Nanobody changes against a Flavobacteriaceae lipocalin family protein

The target is a lipocalin family protein from Flavobacteriaceae.

Target sequence: MRKTFTYFFALFFLFISCSTDSETPEENPEDTVSLIGTWYFILYLDDEGEEPATECDGKDYLTFKEDGSFDYGYHYIVGQECENTGGNQTGAWSYITDKVIELDYGNNDTYEVPFSIEDNVLTLTLDEGEGEYQEKYEKEE

Starting nanobody, numbered sequentially along the chain: QVQLQESGGGLVQPGGSLRLSCAASGTNILVNTMGWYRQAPGKERELVASIRTRDRPKYAESVEGRFTISRDNVKNTLYLQMNSLKPEDTAMYYCRDFVHESWGQGTQVTVSS

Backbone model:
Amino acid sequence: MRKTFTYFFALFFLFISCSTDSETPEENPEDTVSLIGTWYFILYLDDEGEEPATECDGKDYLTFKEDGSFDYGYHYIVGQECENTGGNQTGAWSYITDKVIELDYGNNDTYEVPFSIEDNVLTLTLDEGEGEYQEKYEKEE
Amino acid sequence: QVQLQESGGGLVQPGGSLRLSCAASGTNILVNTMGWYRQAPGKERELVASIRTRDRPKYAESVEGRFTISRDNVKNTLYLQMNSLKPEDTAMYYCRDFVHESWGQGTQVTVSS
Repeated sequence: MRKTFTYFFALFFLFISCSTDSETPEENPEDTVSLIGTWYFILYLDDEGEEPATECDGKDYLTFKEDGSFDYGYHYIVGQECENTGGNQTGAWSYITDKVIELDYGNNDTYEVPFSIEDNVLTLTLDEGEGEYQEKYEKEE
Repeated sequence: QVQLQESGGGLVQPGGSLRLSCAASGTNILVNTMGWYRQAPGKERELVASIRTRDRPKYAESVEGRFTISRDNVKNTLYLQMNSLKPEDTAMYYCRDFVHESWGQGTQVTVSS
């Protein structure tokens, strides 16, 4: 009898045990700050320079949730009041890599966004066809 | 499907004003960069103004100080307020959704005495 049984199950079982170590949950030991949570806008940066958040648009937020949803909201001066125009909205997110997320705002508004987190500051790098720019957010609390 | 519908063009004398509108559907203009382009006969389409999230506008040098891009988040509508119009502003004006690379059909602006 030649081939059938033997070698592959035993080796495959051992390799399955070894390869389950590559199931690494996306834990990132160097990254002490998780993306999960609420982040407030603090800075816009493009090829023309930096623009810090105003008191009003500094209330703009992103909330990333473990279920793969994210909430977001934008704030604008209406008259003399800062208002959350358009209300709070919900999209979907996921990791593409450990340095790139996908943000899906619905209606085919999907973005692949390079990101980094350093000292409670989230940086998103965006390019919608008009050139690259960055938005920085500070984690709540 | 993204749909963009421009309106508000017309004939106006030099120094006059017009307000263009772009009604959008199938896209959320709150989060998407939107813009206005124009094309005069025999010329390439050129960017006039764009607006990013948080109402961050950019303008072509030739229109800065005279044109204002804005949007109404409730109506999902993009605007271009054009003041102090000059004959060289005569063109077909197009709304664009940069994210979906979508265009409207255009609206004609003619500045002539």

All structures and binding effects here are computed predictions, and none has been measured.

The first candidate is T53→N + K58→V + F98→M. With these changes in, affinity is predicted to be far lower than for the starting design, our initial reference. In the reference, binder T53 rests on target Y74, binder K58 forms salt bridges with target D46 and D47, and binder F98 lies against target E130. The candidate cannot be placed reliably on the target. Losing a positive charge beside aspartates may contribute, but no change is isolated.

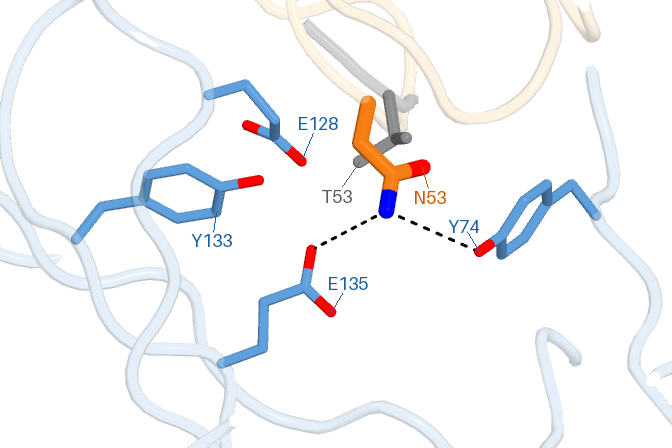
Binder T53→N near target Y74, E128, Y133 and E135, with the old side chain gray, the new one orange and target residues blue. In every panel, a dashed line is a polar contact in that particular model; the discussion ignores those that don't recur across predictions.

Candidate T27→I + L30→M + R52→W gives a predicted affinity loss. Binder T27 only grazes target D109, and binder L30 leans on target Y76. Binder R52, in CDR2, pairs with target D46 and E130 and hydrogen-bonds to target Y44. A bulky, neutral tryptophan may suit this acidic patch poorly, though no dependable complex emerges to show it.

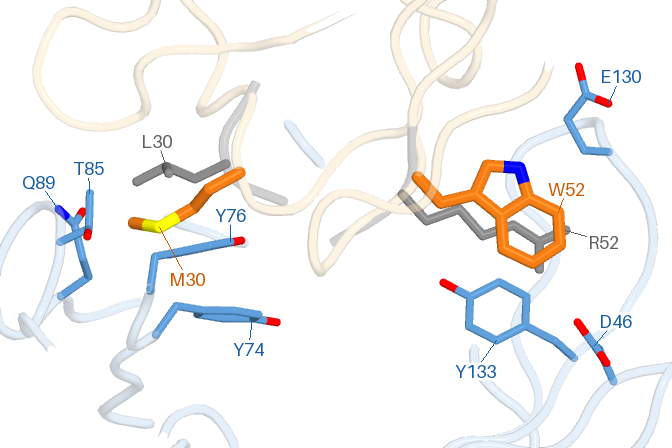
Binder R52→W + L30→M near target D46, Y74, Y76, E130 and Y133.

Set against the reference, the modelled affinity of D55→Y + R56→D + F98→L comes out behind. Binder D55 and F98 originally touch target Y76 and E130, respectively, while binder R56 forms salt bridges with target E51 and D57. The new binding geometry is uncertain. An aspartate facing those acids could turn attraction into repulsion, but the other changes may also matter.

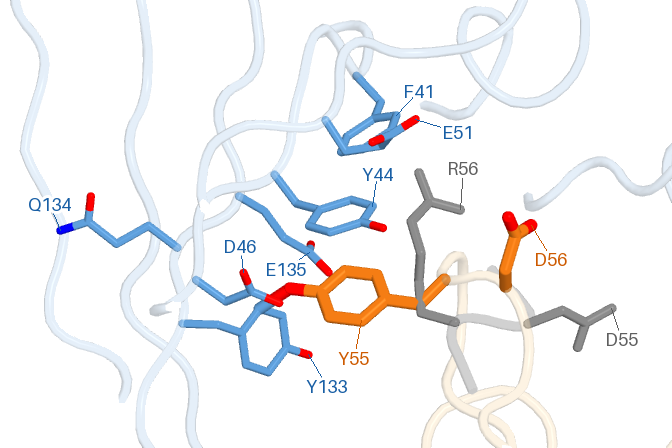
Binder R56→D + D55→Y near target F41, Y44, D46 and E51.

G26→Y + V31→Y + K58→Y appears strongly detrimental to predicted binding. In the reference CDR1, G26 skims target N107 and V31 nestles among target Y72, Y74 and Y105. Tyrosine at binder position 31 might crowd that aromatic cluster, and at 58 it cannot keep the lysine's salt bridges. Both explanations are tentative, since the candidate finds no convincing placement.

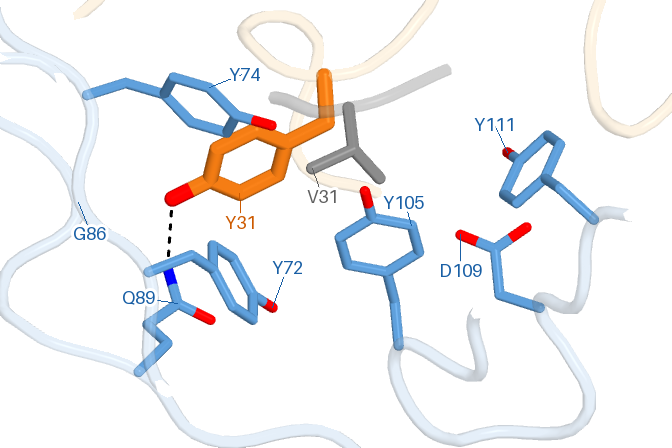
Binder V31→Y near target Y72, Y74, Y105 and Y111.

T33→N + R54→Y + F98→W is predicted to perform far worse than the reference. Binder T33 hydrogen-bonds to target E128 through both backbone and side chain. Binder R54 forms salt bridges with target D60 and E135, which tyrosine cannot reproduce, and tryptophan enlarges the ring beside target E130. With no trustworthy pose, the cause remains open. The starting design is still the reference.

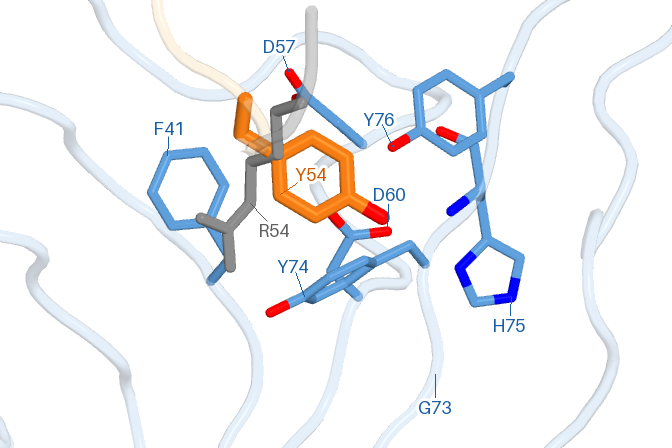
Binder R54→Y, laid onto the earlier design's pose, near target F41, D57, D60 and Y74.

For this binder, N32→H helps predicted binding. The CDR1 asparagine hydrogen-bonds to target D109 and Y111. Histidine gives up the D109 bond but keeps the one to Y111 and also packs against that tyrosine. A polar ring may suit this spot because it offers a flat surface along with hydrogen bonding. H32 is carried forward in the new reference.

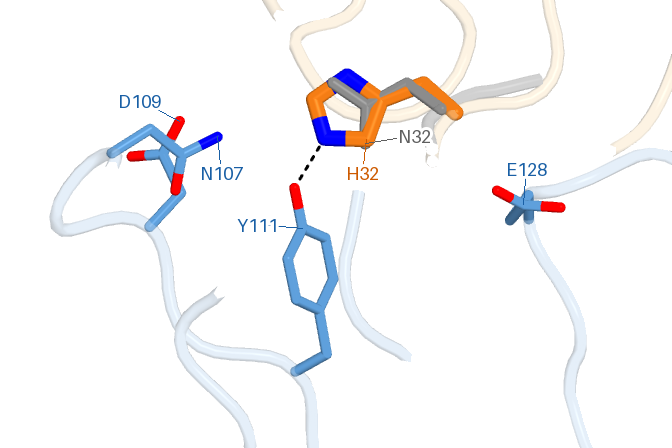
Binder N32→H near target N107, D109, Y111 and E128.

Once F98→V is in the sequence, affinity is expected to be far lower. The CDR3 phenylalanine covers target E128 and E130, which valine hardly reaches. Binder H32 also loses its hydrogen bond to target Y111, and binder V31 its contact with target Y105. The short, beta-branched side chain may therefore disturb how the neighboring loops sit. The reference keeps F98.

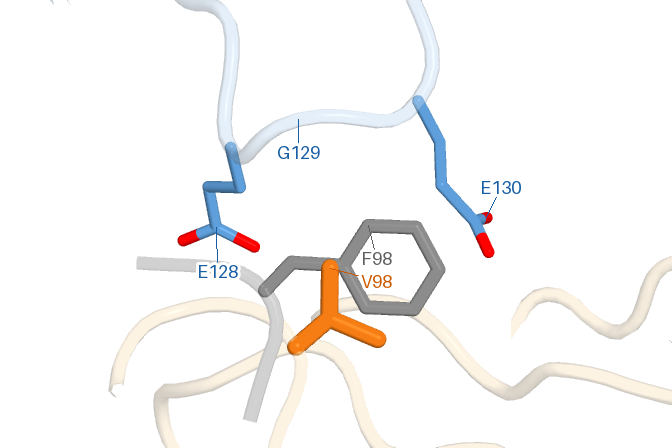
Binder F98→V near target E128, G129 and E130.

Candidate L30→I + T53→P + R54→H gives a predicted affinity gain. Binder H54 replaces the arginine's salt bridges to target D60 and E135 with hydrogen bonds and keeps a bond to target Y137. It packs against all of these, as well as target F41 and Y74. Binder I30 retains target Y74 but leaves Y76, and binder P53 loses the threonine's hydrogen bond to target E135. A compact polar ring plausibly fits this acidic, aromatic pocket, and proline may stiffen CDR2, but credit cannot be separated. All three changes enter the reference.

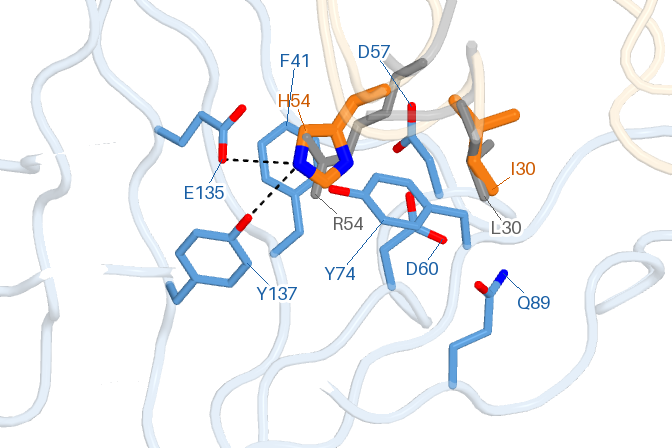
Binder R54→H + L30→I near target F41, D60, Y74, E135 and Y137.

The computed affinity of G26→N + R52→A + F98→Y comes out about even with the new reference. Binder A52 still touches target Y44 but loses the arginine's hydrogen bonds and its salt bridge to target D46. Binder Y98 lies against target E128 as well as E130, while binder N26 only brushes target N107 and N108. Either R52 matters less than its contacts suggest or the other changes compensate. The reference stays.

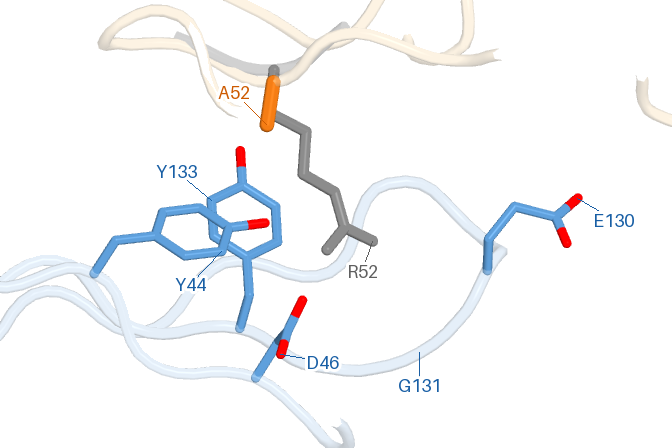
Binder R52→A near target Y44, D46, E130, G131 and Y133.

T33→R + P53→A + H54→R appears strongly detrimental to modelled binding. Binder R33 gains a salt bridge to target E130 but loses the threonine's side-chain bond to target E128. Binder A53, like proline, makes little contact. Binder R54 pairs with target E135 but lacks the histidine's contacts with target F41 and D60. The result suggests that added charge pairing cannot stand in for close fit here.

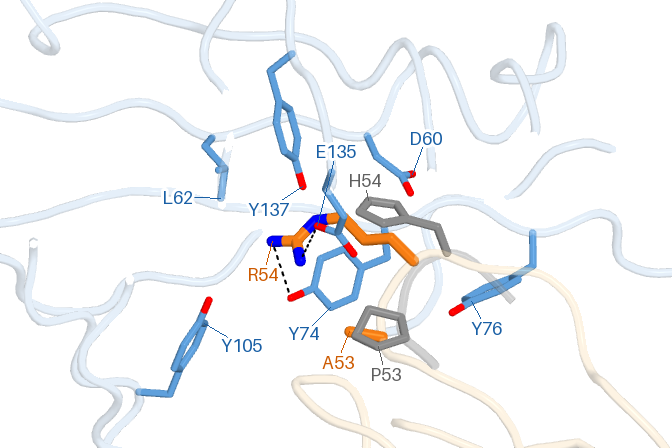
Binder H54→R + P53→A near target D60, Y74, E135 and Y137.

E101→D is predicted to perform on par with the reference. Neither acid at this CDR3 position holds a lasting contact with the target, which may be why shortening it matters little. Binder H32 gains packing against target Y111 without evident benefit, and the reference is unchanged.

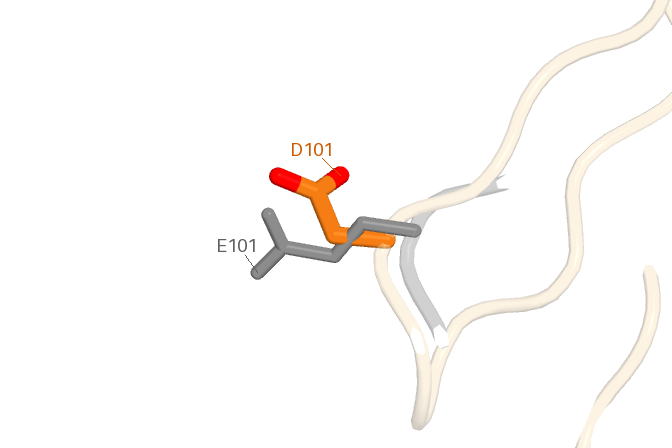
Binder E101→D, with no target residue close enough to be drawn.

H54→V hinders predicted binding. Valine still touches target F41 and E135 but cannot make the histidine's hydrogen bonds to target D60, E135 and Y137. Binder R52 also loses its salt bridge to target D46, and new bonds from binder P53 and R71 to target Y76 do not make up the difference. This isolated change supports the inference that the pocket favors a side chain that both fills it and meets its polar groups. H54 stays.

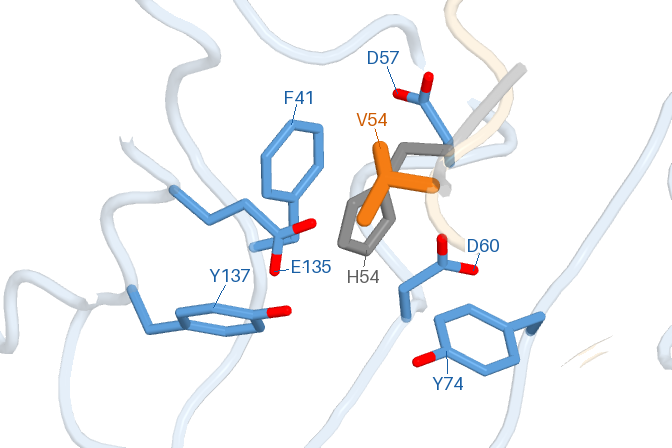
Binder H54→V near target F41, D60, Y74, E135 and Y137.

With H32→N in the sequence, predicted affinity is essentially unchanged. In the current reference, binder H32 hydrogen-bonds to target D109. Asparagine bonds to both target D109 and Y111, while binder T33 loses its backbone bond to target E128. Histidine's earlier advantage thus seems to depend on the surrounding sequence, which has since changed. The reference retains H32.

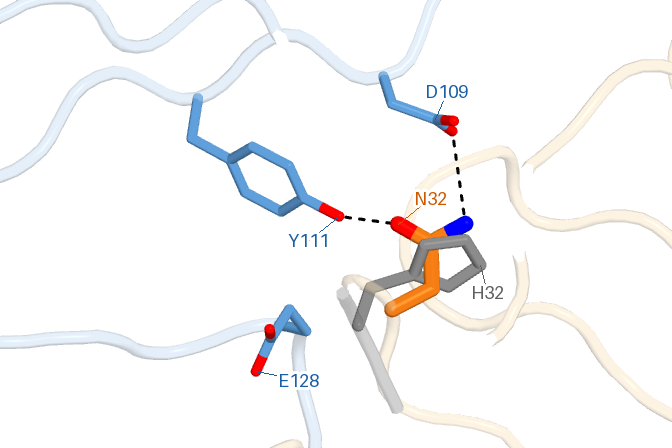
Binder H32→N near target D109, Y111 and E128.

Candidate R52→A + R56→M + F98→Q gives predicted affinity parity. Binder A52 again sheds the arginine's polar contacts. Binder M56 loses salt bridges to target E51 and D57 but preserves packing against target F41 and Y44, suggesting that a long side chain supplies part of what arginine offers. Binder Q98 scarcely meets target E128 and E130, so lost packing alone may not explain the earlier valine result. New backbone bonds from binder CDR1 to target N108 and D109 could be compensating. Nothing is carried forward.

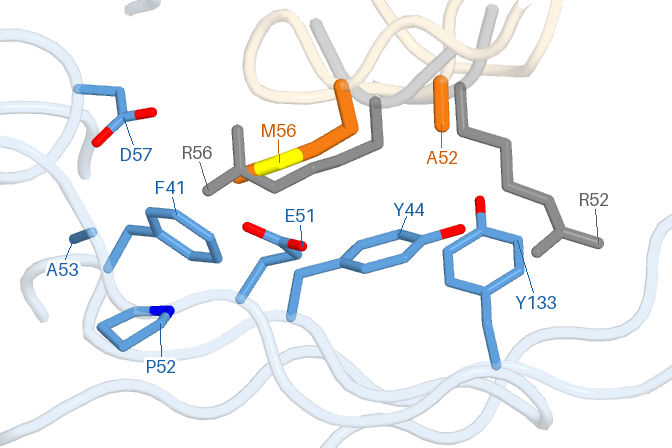
Binder R56→M + R52→A near target F41, Y44, E51, D57 and Y133.

Against the reference, the predicted affinity of R52→E + V99→A + H100→F comes out behind. Binder E52 still bonds to target Y44 but brings negative charge near target D46 and E130. Since candidates with alanine here hold level, repulsion is a likelier cost than the missing arginine. In CDR3, A99 largely withdraws from target Y111 and E128, and F100 loses the histidine's hydrogen bonds to target N107 and D109. Any of these could contribute.

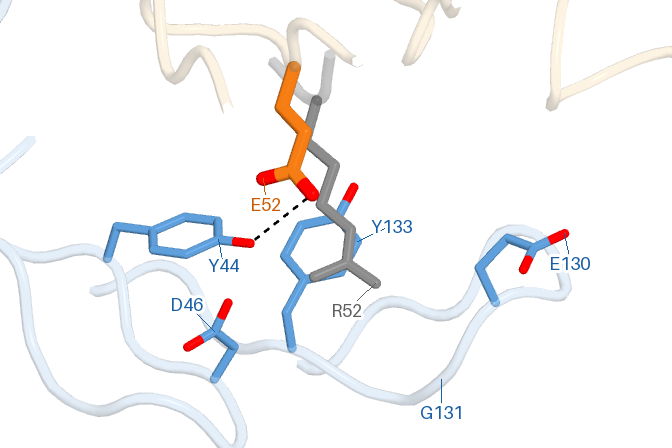
Binder R52→E near target Y44, D46, E130, G131 and Y133.

P57→T + V99→S + E101→D appears beneficial to predicted binding. Binder S99 keeps the valine's contact with target Y111 and turns packing against target E128 into a hydrogen bond, a natural match of hydroxyl and carboxylate. Binder N28 and V31 also gain contacts with target D109. Binder positions 57 and 101 make no steady contact before or after, and E101→D alone is neutral. Serine is a plausible contributor, though removing the proline could also act through loop shape. All three changes are kept.

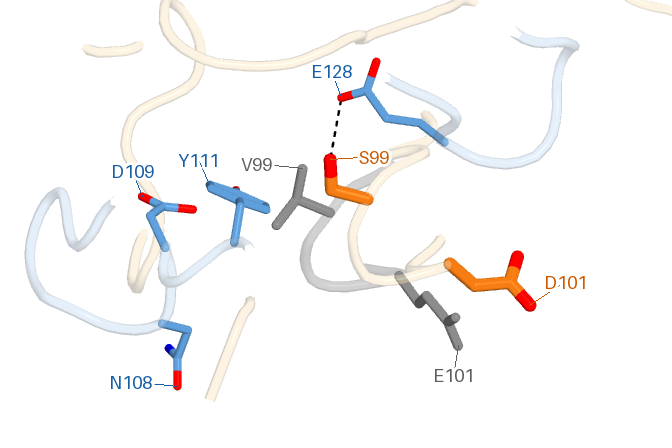
Binder V99→S + E101→D near target N108, D109, Y111 and E128.

This last candidate is the best overall and is predicted to bind far better than the start. It carries L30→I + N32→H + T53→P + R54→H + P57→T + V99→S + E101→D, and its interface is modelled with confidence.

Final sequence: QVQLQESGGGLVQPGGSLRLSCAASGTNIIVHTMGWYRQAPGKERELVASIRPHDRTKYAESVEGRFTISRDNVKNTLYLQMNSLKPEDTAMYYCRDFSHDSWGQGTQVTVSS

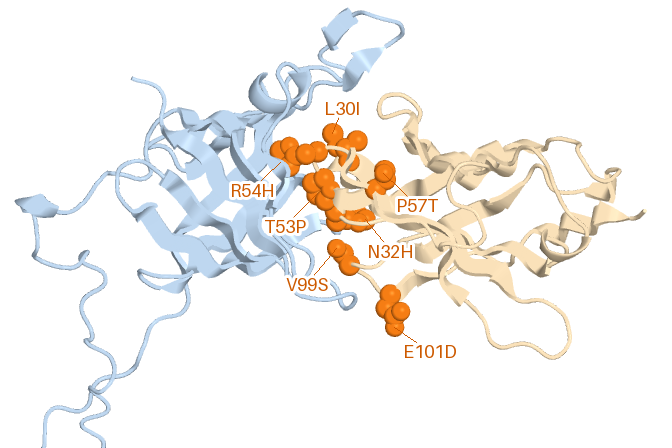
The whole final complex, with the target pale blue, the binder pale orange and side chains that differ from the start as orange spheres.

On this target, rich in acids and tyrosines, the predictions favor side chains that combine close packing with hydrogen bonding. The clearest case is binder position 54, where histidine fits among target F41, D60, Y74, E135 and Y137. Hydroxyls at binder positions 33 and 99 engage target E128. Modest hydrophobic residues at binder positions 30 and 31 meet the cluster of target Y72, Y74 and Y105, while histidine or asparagine serves at binder position 32, beside target D109 and Y111.

Binder R52, R56 and K58 complement the target's acidic stretch from D46 to D57, although alanine at 52 and methionine at 56 are tolerated in combinations. Phenylalanine at binder position 98 covers target E130, with tyrosine and glutamine also tolerated alongside other changes.

The predictions argue most directly against valine at binder positions 54 and 98. Less certainly, because the changes come in groups, they disfavor acids at 52 or 56, large aromatics at 31 or 52, and replacing T33 or K58. They give no support to adding arginine simply because the target is acidic.